# Substitution notes: a nanobody against a DsbA family protein

The target is a DsbA family protein from Streptomyces.

Target sequence: MSDSTTTRPVVLDVWCELQCPDCRTALDDVRALRARYGDLLEPRLRHFPLEKHRHAYAAAQAAEEAAEQGAGWPYVEAVLASTEELAARGEPFLVETARALGLDAEEFDTALIDGRHFLTVDADQAEGKAIGVTGTPTYVIDGERFDGGKSQEGLRERVEAVVDRLLGRAPSSK

Starting nanobody: QVQLQESGGGLVQPGGSLRLSCAASGTIIRLLDMGWYRQAPGKERELVASITSDGSTDYAESVEGRFTISRDNVKNTLYLQMNSLKPEDTAMYYCRDWWGRSWGQGTQVTVSS

Backbone model:
Amino acid sequence: MSDSTTTRPVVLDVWCELQCPDCRTALDDVRALRARYGDLLEPRLRHFPLEKHRHAYAAAQAAEEAAEQGAGWPYVEAVLASTEELAARGEPFLVETARALGLDAEEFDTALIDGRHFLTVDADQAEGKAIGVTGTPTYVIDGERFDGGKSQEGLRERVEAVVDRLLGRAPSSK
Amino acid sequence: QVQLQESGGGLVQPGGSLRLSCAASGTIIRLLDMGWYRQAPGKERELVASITSDGSTDYAESVEGRFTISRDNVKNTLYLQMNSLKPEDTAMYYCRDWWGRSWGQGTQVTVSS
């Protein structure tokens, strides 16, 4: 996209994995930030599957396939709504979720079986490690890393302070 | 690859009406939280109307009561019905999904007497 105005969106990288319940809460924070900043804030999902979560790698690949079918974030939200189901059921849950959303479930299943998106997920994880991500969720904005979870009092306000500074706005009292 | 194509803009007199369309491909619009944005020359792009995947709508104060956002899931198309148009509504109008980075080329709406 070419933007001929003087305003460019602030990019917010959200390092997540789909078996992590705290990432569900982080999406609530991202929604609140988007509601406040609108089009001036661009969230991006970055994959950081945790070793302790058996299905995190498969779920990250599933999110990539959903994105390829044009529904990445809706899929991420649907899976994070039921992290216990993912933990209990694994890939069948991932495919069933795609089907329930109306995505091409056969192509979805093929993508998971073939490891279509494994290298993409692996590259994200390697980059996350290289910049110091050790857990999820982690926010990265303007090169600053904010380790955290859910709606910790200081986390969202710290992100807001950075966004306001980059946009030339007064700090929020929220 | 998600692509969004706006159409339906044009020149209209104050008090007139237009319906904008945003045809989507590479995605299922029913699943998306979508919005219509506008940008007048020299101004920041602003959200004027939004619709969530579950059908909830919201509007900027400046257009509430005059504009209606809707979608047709069969045609995979988002709409903005604009009534009682004012010169202040003159802008390039864009559609975009809430999470994505996809912008269309926009469609120009010009309201002048």
């Amino acid at each position: 996209m070419s933007d001929s105005t003087t305003t460019r969106p602030v990019v917010l990288d959200v390092w997540c994995e789909l078996q992590c319940p705290d990432c569900r809460t982080a999406l609530d924070d991202v929604r609140a930030l988007r509601a406040r900043y609108g089009d001036l804030l661009e969230p991006r999902l970055r994959h950081f599957p945790l070793e302790k979560h058996r299905h995190a790698y498969a779920a990250a690949q599933a999110a990539e396939e959903a994105a390829e079918q044009g529904a990445g974030w809706p899929y991420v939200e649907a899976v994070l709504a039921s992290t216990e189901e993912l933990a209990a059921r694994g890939e069948p849950f991932l495919v069933e979720t795609a089907r329930a959303l109306g995505l091409d479930a056969e192509e979805f299943d093929t993508a998971l079986i073939d490891g279509r998106h494994f290298l993409t997920v692996d590259a994200d994880q390697a980059e996350g490690k290289a910049i110091g991500v050790t857990g999820t969720p982690t926010y990265v904005i303007d090169g600053e890393r904010f380790d955290g979870g859910k709606s910790q009092e200081g986390l969202r306000e710290r992100v807001e302070a950075v966004v306001d500074r980059l946009l030339g706005r007064a700090p929020s009292s929220k | 690859q998600v692509q969004l194509q706006e159409s339906g803009g044009g020149l209209v007199q104050p008090g007139g009406s237009l319906r904008l369309s945003c045809a989507a491909s590479g995605t299922i619009i029913r699943l998306l939280d979508m919005g219509w944005y506008r940008q007048a020359p020299g101004k920041e792009r602003e959200l004027v109307a939004s619709i969530t995947s579950d059908g909830s709508t919201d509007y900027a104060e400046s257009v509430e009561g005059r504009f209606t956002i809707s979608r047709d899931n069969v045609k995979n198309t988002l709409y903005l019905q604009m009534n009682s148009l004012k010169p202040e509504d003159t802008a390039m109008y864009y559609c975009r999904d809430w999470w994505g980075r996809s912008w269309g080329q926009g469609t120009q709406v010009t309201v002048s007497s």

Every structure and every binding effect described here is computed; none has been measured.

## Leucine 31 to alanine

Residues are numbered sequentially along each chain. Leu31 sits in the binder's first variable loop, CDR1, and alanine cuts its greasy side chain to a stub. The model does not place the starting nanobody reliably on the target, so no contact can be assigned to Leu31.

The leucine 31 to alanine mutation is predicted to compromise affinity for the target. The start remains the best design so far. Ala31 has no dependable placement either, so the contacts leave the result unexplained.

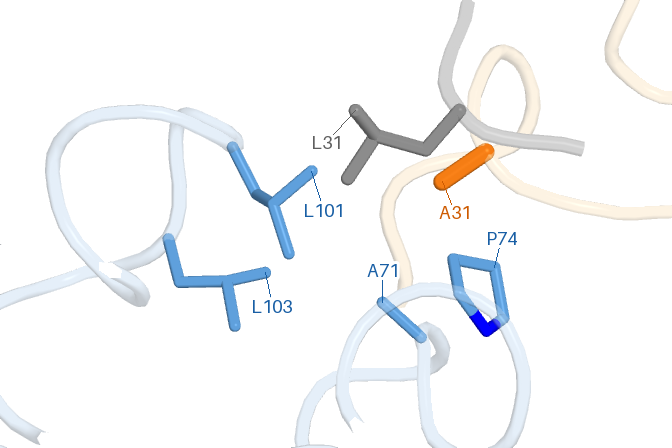
Close-up of leucine 31 to alanine, with the old side chain in gray, the new one in orange and the target's Ala71, Pro74, Leu101 and Leu103 in blue. These views use one predicted model apiece and draw its polar contacts as dashes; the description keeps to bonds found in a majority of the models.

## Arginine 101 to glycine

Arg101 lies in CDR3, the third variable loop. Glycine removes the whole side chain and its positive charge. What Arg101 touches is unknown, since the pose is still unsettled.

Summary line: arginine 101 to glycine and binding to the target. Predicted direction: none. The candidate ranks about level with the start, which is kept. Gly101 gains no identifiable contact. The likely inference is that this long, charged side chain contributes little in this background.

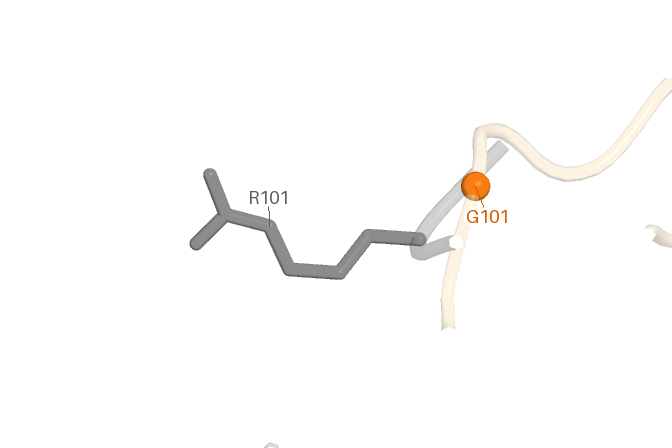
Close-up of arginine 101 to glycine, the old binder laid onto the new pose, with no target residue close enough to be drawn.

## Leucine 32 to serine, tryptophan 98 to glutamine, tryptophan 99 to valine

This candidate changes three binder residues: Leu32 in CDR1, and the neighboring Trp98 and Trp99 in CDR3. A greasy side chain and an aromatic one become polar, and a second aromatic becomes a small aliphatic. None of the three has a reliable contact beforehand.

According to the prediction, the triple variant binds the target worse than the best design so far, and it is set aside. The new residues are not reliably placed. Losing so much hydrophobic surface may be the cause, but the candidate cannot say which substitution matters.

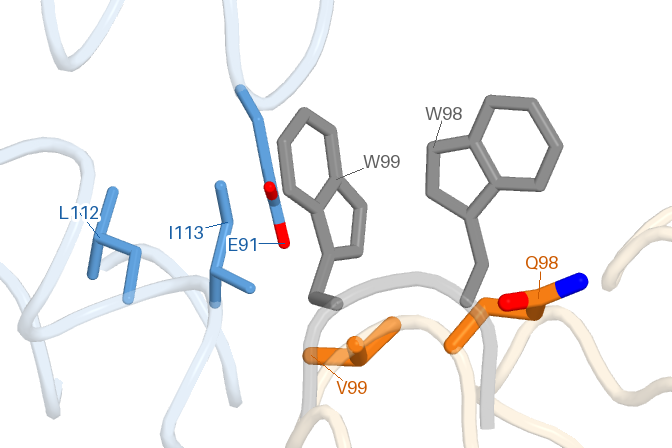
Close-up of tryptophan 98 to glutamine and tryptophan 99 to valine, the old binder laid onto the new pose, with the target's Glu91, Leu112 and Ile113.

## Tryptophan 99 to histidine

Here Trp99 changes alone. Histidine keeps an aromatic ring, but a smaller and more polar one. The partners of Trp99 are still undefined in the starting design.

As a result of tryptophan 99 to histidine, predicted affinity decreases, and the start stays in place. No trustworthy contact appears for His99. The result suggests that an aromatic ring alone is not enough here, and that tryptophan's size and greasiness count.

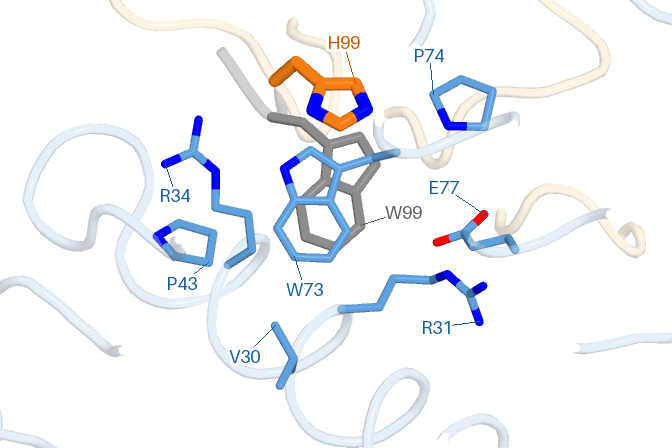
Close-up of tryptophan 99 to histidine, with the target's Val30, Arg31, Arg34, Pro43, Trp73, Pro74 and Glu77.

## Arginine 30 to methionine, arginine 96 to alanine, tryptophan 98 to valine

Arg30 is in CDR1; Arg96 and Trp98 are in CDR3. Together the substitutions remove two positive charges and one large aromatic. No contact can be read for any of the old residues.

Swapping in all three is predicted to leave the nanobody a weaker binder of the target. The best design so far does not change. With no settled pose and three substitutions at once, the loss cannot be assigned to any one of them.

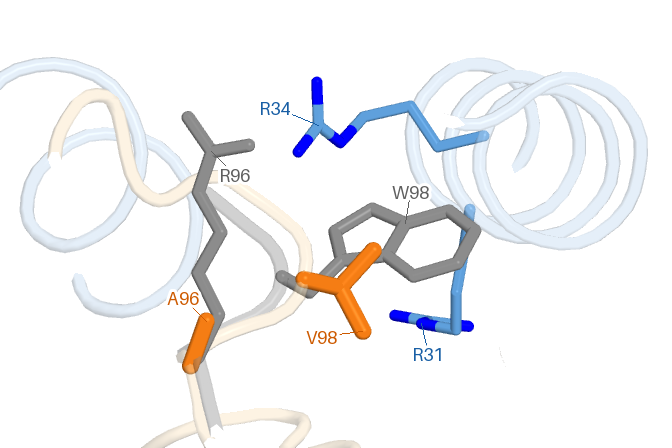
Close-up of tryptophan 98 to valine and arginine 96 to alanine, the old binder laid onto the new pose, with the target's Arg31 and Arg34.

## Threonine 27 to glutamine

Thr27 stands at the start of CDR1. Glutamine is longer but still polar and uncharged. Thr27 has no assignable contact.

The threonine 27 to glutamine mutation is predicted to spare affinity for the target. The candidate is about equal to the start and is not carried forward. Gln27 shows no dependable contact, so added polar length seems to bring nothing here.

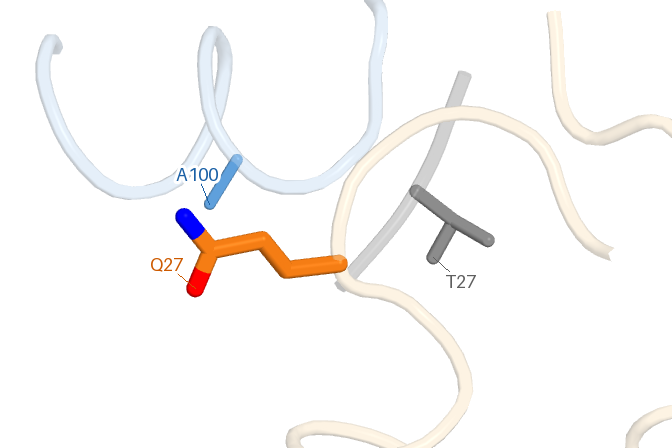
Close-up of threonine 27 to glutamine, the old binder laid onto the new pose, with the target's Ala100.

## Arginine 30 to tyrosine

Arg30 in CDR1 now changes by itself, trading a flexible positive side chain for an aromatic one. Its surroundings in the complex are undefined.

Summary line: arginine 30 to tyrosine and binding to the target. Predicted direction: downward. The start is retained. Tyr30 is no better placed than Arg30. The positive charge may be useful, though no contact shows how.

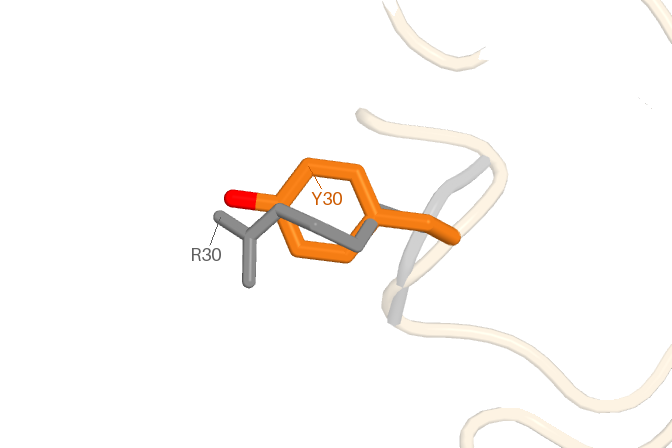
Close-up of arginine 30 to tyrosine, the old binder laid onto the new pose, with no target residue close enough to be drawn.

## Aspartate 33 to glutamine

Asp33, near the end of CDR1, carries a negative charge. Glutamine is polar but neutral, and a little longer. No partner for Asp33 can be named yet.

According to the prediction, the aspartate 33 to glutamine variant binds the target worse than the best design so far, which therefore stands. Gln33 has no reliable contact. Loss of the negative charge is a plausible reason.

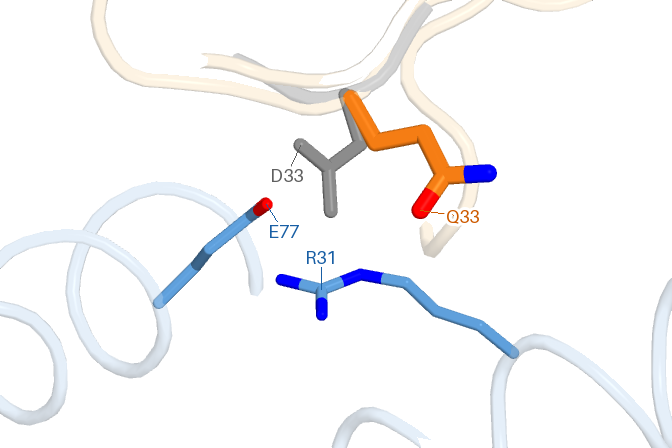
Close-up of aspartate 33 to glutamine, the old binder laid onto the new pose, with the target's Arg31 and Glu77.

## Leucine 32 to phenylalanine, tryptophan 99 to isoleucine, arginine 101 to histidine

Leu32 in CDR1 gains an aromatic ring, while in CDR3 Trp99 loses one and Arg101 becomes a shorter histidine. The old residues have no defined contacts.

As a result of the three substitutions, predicted affinity decreases, and the candidate is dropped. The new side chains are not confidently placed. Isoleucine is greasy but lacks tryptophan's broad aromatic surface, which may contribute; the combination cannot isolate it.

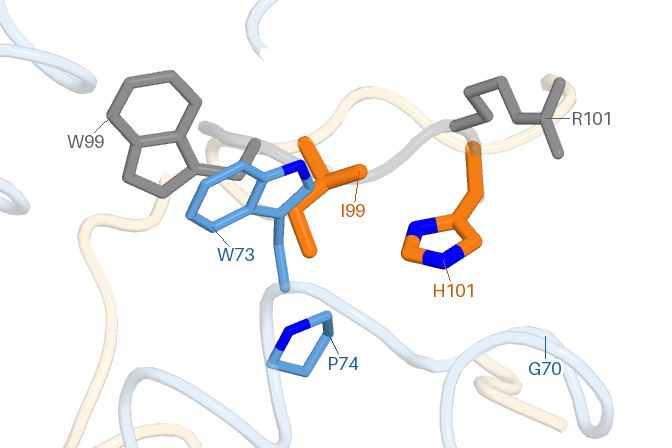
Close-up of tryptophan 99 to isoleucine and arginine 101 to histidine, the old binder laid onto the new pose, with the target's Gly70, Trp73 and Pro74.

## Leucine 32 to valine

This is a modest trim: valine is hydrophobic like Leu32 but shorter. What Leu32 meets on the target remains unclear.

Swapping in valine is predicted to leave the nanobody a weaker binder of the target, so Leu32 stays. Val32 has no settled contact to inspect. Leucine's extra reach may matter in this part of CDR1.

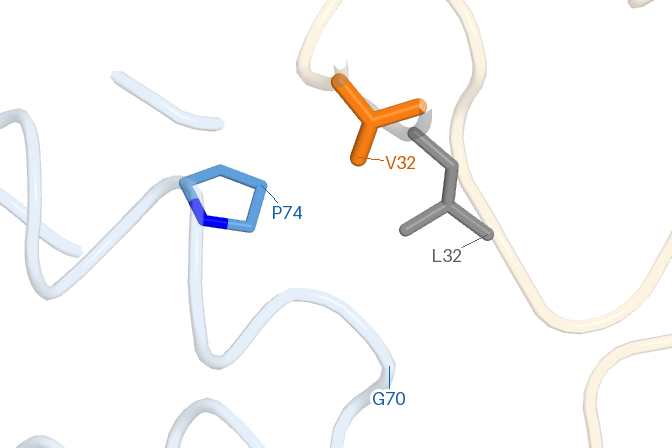
Close-up of leucine 32 to valine, with the target's Gly70 and Pro74.

## Leucine 31 to aspartate

At Leu31 in CDR1, a hydrophobic side chain gives way to a negatively charged one. The old residue still has no assignable neighbor on the target.

The leucine 31 to aspartate mutation is predicted to compromise affinity for the target. The start is kept once more. Asp31 has no reliable placement, and a charge may simply be unwelcome at this position.

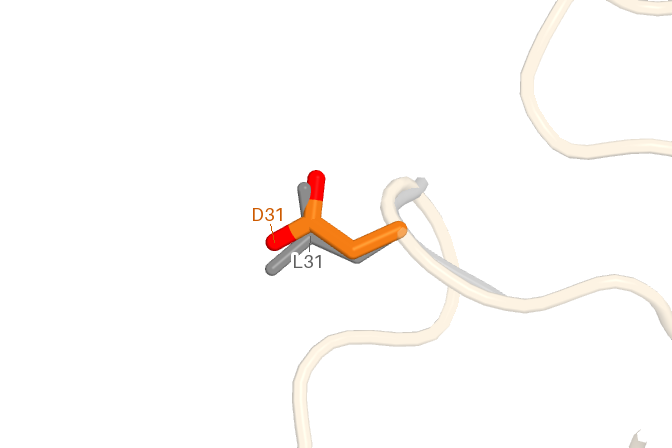
Close-up of leucine 31 to aspartate, the old binder laid onto the new pose, with no target residue close enough to be drawn.

## Threonine 27 to valine, isoleucine 28 to asparagine, arginine 101 to asparagine

Two substitutions fall in CDR1 and one in CDR3. Thr27 becomes greasier, Ile28 becomes polar, and Arg101 becomes shorter and neutral. None of the old residues has a dependable contact.

Summary line: the triple substitution and binding to the target. Predicted direction: upward, by a large margin. This candidate becomes the best design so far.

Contacts can now be read. Val27 lightly meets the target's Leu101, Gly102 and Leu103. The Asn28 side chain hydrogen-bonds to the backbone of Ala100, while its backbone pairs with that of Leu101, which it also rests against. Asn101 hydrogen-bonds to the target's Arg34. The new polar contacts probably help, but the three substitutions share the credit.

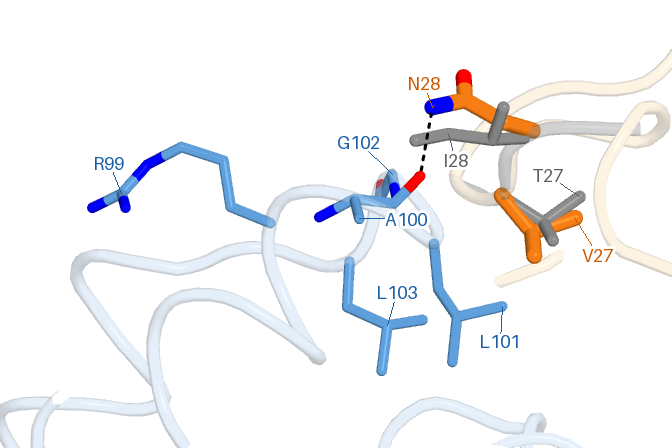
Close-up of isoleucine 28 to asparagine and threonine 27 to valine, the old binder laid onto the new pose, with the target's Arg99, Ala100, Leu101, Gly102 and Leu103.

## Tryptophan 98 to phenylalanine

In the new background, Trp98 in CDR3 lies against the target's Arg31 and Ala35. Phenylalanine keeps a hydrophobic aromatic ring but is smaller.

According to the prediction, the tryptophan 98 to phenylalanine variant binds the target far better than the best design so far, and it takes that place. Phe98 keeps both neighbors and adds Arg34, to which its backbone also hydrogen-bonds. Nearby, the binder's Trp99 gains contact with Arg34, while Leu31 loses Ala100. A smaller aromatic probably fits this arginine-lined surface better.

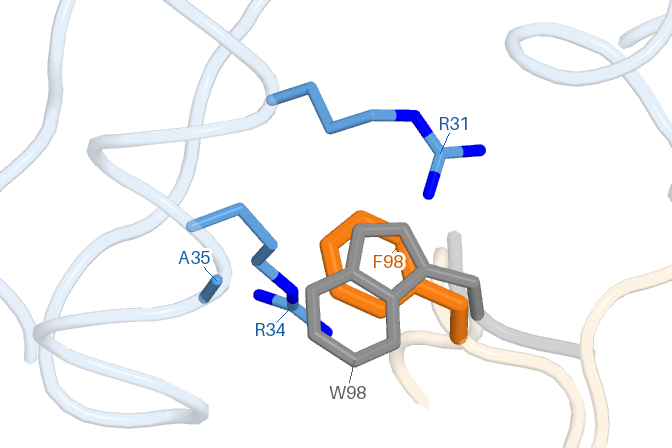
Close-up of tryptophan 98 to phenylalanine, with the target's Arg31, Arg34 and Ala35.

## Leucine 31 to phenylalanine

Leu31 now rests against the target's Leu101. Phenylalanine offers a larger, aromatic surface in its place.

As a result of leucine 31 to phenylalanine, predicted affinity holds. The candidate is roughly equal to the best design so far and does not replace it. Phe31 keeps Leu101 and adds Ala100, and the binder's Val27 gains contact with Leu103. The extra contacts bring no predicted benefit, and nothing in them explains why.

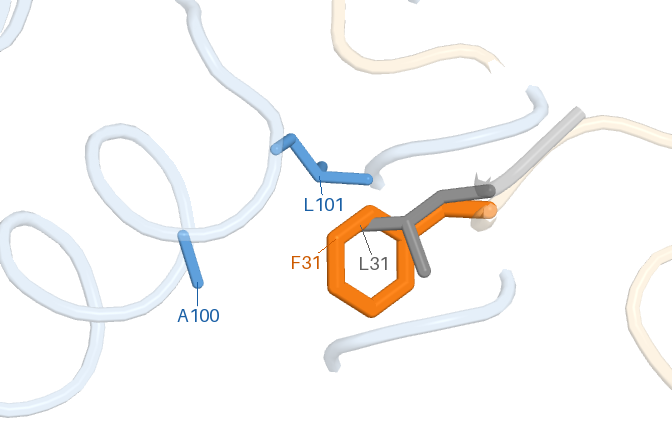
Close-up of leucine 31 to phenylalanine, with the target's Ala100 and Leu101.

## Leucine 31 to alanine, in the current background

The opening substitution returns, now on a binder that carries Val27, Asn28, Phe98 and Asn101. Leu31 touches Leu101 of the target, and alanine shortens it sharply.

Swapping in alanine is predicted to leave the nanobody a stronger binder of the target, and the candidate becomes the best design so far. Ala31 still reaches Leu101, and Val27 again gains Leu103. That gain also accompanied phenylalanine 31 without improving the prediction, so it cannot be the whole explanation. The same substitution fared worse in the starting design, so its effect depends on the surrounding sequence.

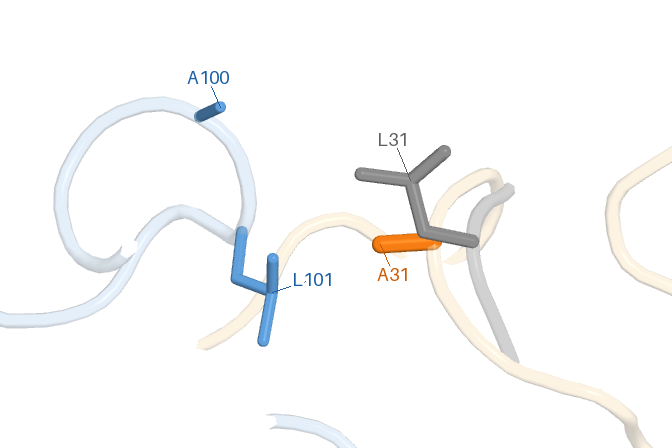
Close-up of leucine 31 to alanine in the later background, with the target's Ala100 and Leu101.

## Aspartate 33 to glutamate

Asp33 now has visible partners: it forms a salt bridge with the target's Arg31 and lies near Glu77, which has the same charge. Glutamate keeps the negative charge on a longer side chain.

The aspartate 33 to glutamate mutation is predicted to spare affinity for the target. It ranks about the same, and Asp33 is retained. Glu33 preserves the salt bridge and is no longer close to Glu77. Keeping the charge probably matters more than the exact length.

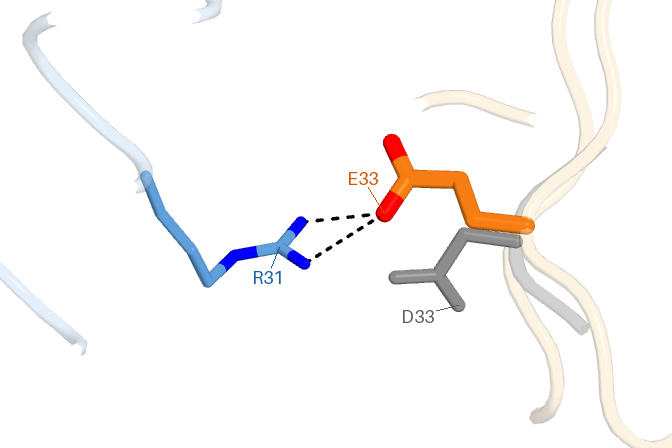
Close-up of aspartate 33 to glutamate, with the target's Arg31.

## Leucine 32 to phenylalanine

Leu32 rests against the target's Pro74. Phenylalanine is bulkier and aromatic, and here it is tested alone.

Summary line: leucine 32 to phenylalanine and binding to the target. Predicted direction: downward. The previous best is kept. Phe32 touches Ala71, Pro74 and Leu101, yet contacts disappear elsewhere: the binder's Gln1 loses its hydrogen bond to the backbone of Glu68 and its contact with Gln69, and Val27 loses Leu103. The added bulk probably costs more at the neighboring contacts than it gains locally.

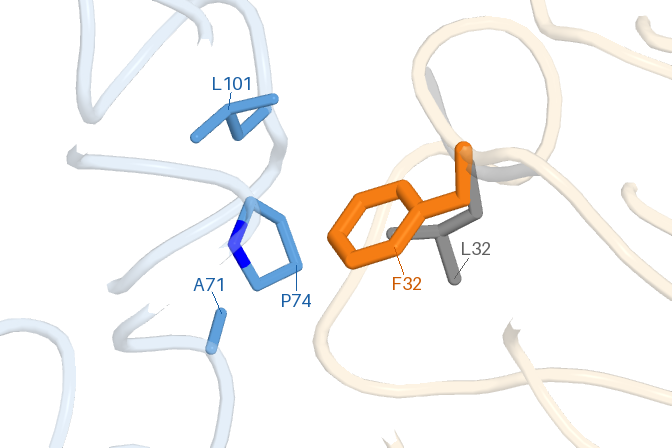
Close-up of leucine 32 to phenylalanine, with the target's Ala71, Pro74 and Leu101.

## The final design

The best design overall is the one that gained alanine 31 in the later background. It carries Val27, Asn28, Ala31, Phe98 and Asn101, and is predicted to bind far better than the start, with a confidently modelled interface.

Final nanobody: QVQLQESGGGLVQPGGSLRLSCAASGVNIRALDMGWYRQAPGKERELVASITSDGSTDYAESVEGRFTISRDNVKNTLYLQMNSLKPEDTAMYYCRDFWGNSWGQGTQVTVSS

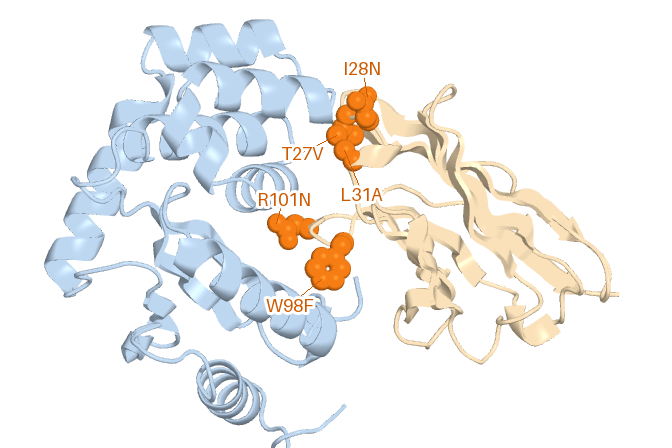
The whole final complex, with the target in pale blue, the binder in pale orange and the side chains that differ from the start as orange spheres.

## What this target wants from a binder

The predictions favor a CDR3 with two different aromatics side by side. Trp99 is the broadest anchor, lying among the target's Leu27, Val30, Arg31, Arg34, Pro43, Trp73, Pro74 and Glu77, and hydrogen-bonding to Glu77. Histidine there is predicted to be worse; valine and isoleucine appear only in losing combinations. At position 98, phenylalanine is strongly favored over tryptophan.

In CDR1, position 33 wants a negative charge to pair with the target's Arg31: glutamate is tolerated, neutral glutamine is not. Position 32 favors leucine, since both shorter valine and bulkier phenylalanine are predicted to weaken binding. Position 31 favors small alanine once the other changes are present, while aspartate does poorly in the starting background. Arg30 is better kept than changed to tyrosine, for reasons the contacts do not show.

Val27, Asn28 and Asn101 are favored as a set. Asn28 engages the target's Ala100 and Leu101, but its separate worth is untested. The binder's Arg96 forms a salt bridge with the target's Asp39, though it also lies near Arg34, and its removal was tried only alongside other changes. The main things to avoid are shrinking Trp99, neutralizing Asp33 and adding bulk at Leu32.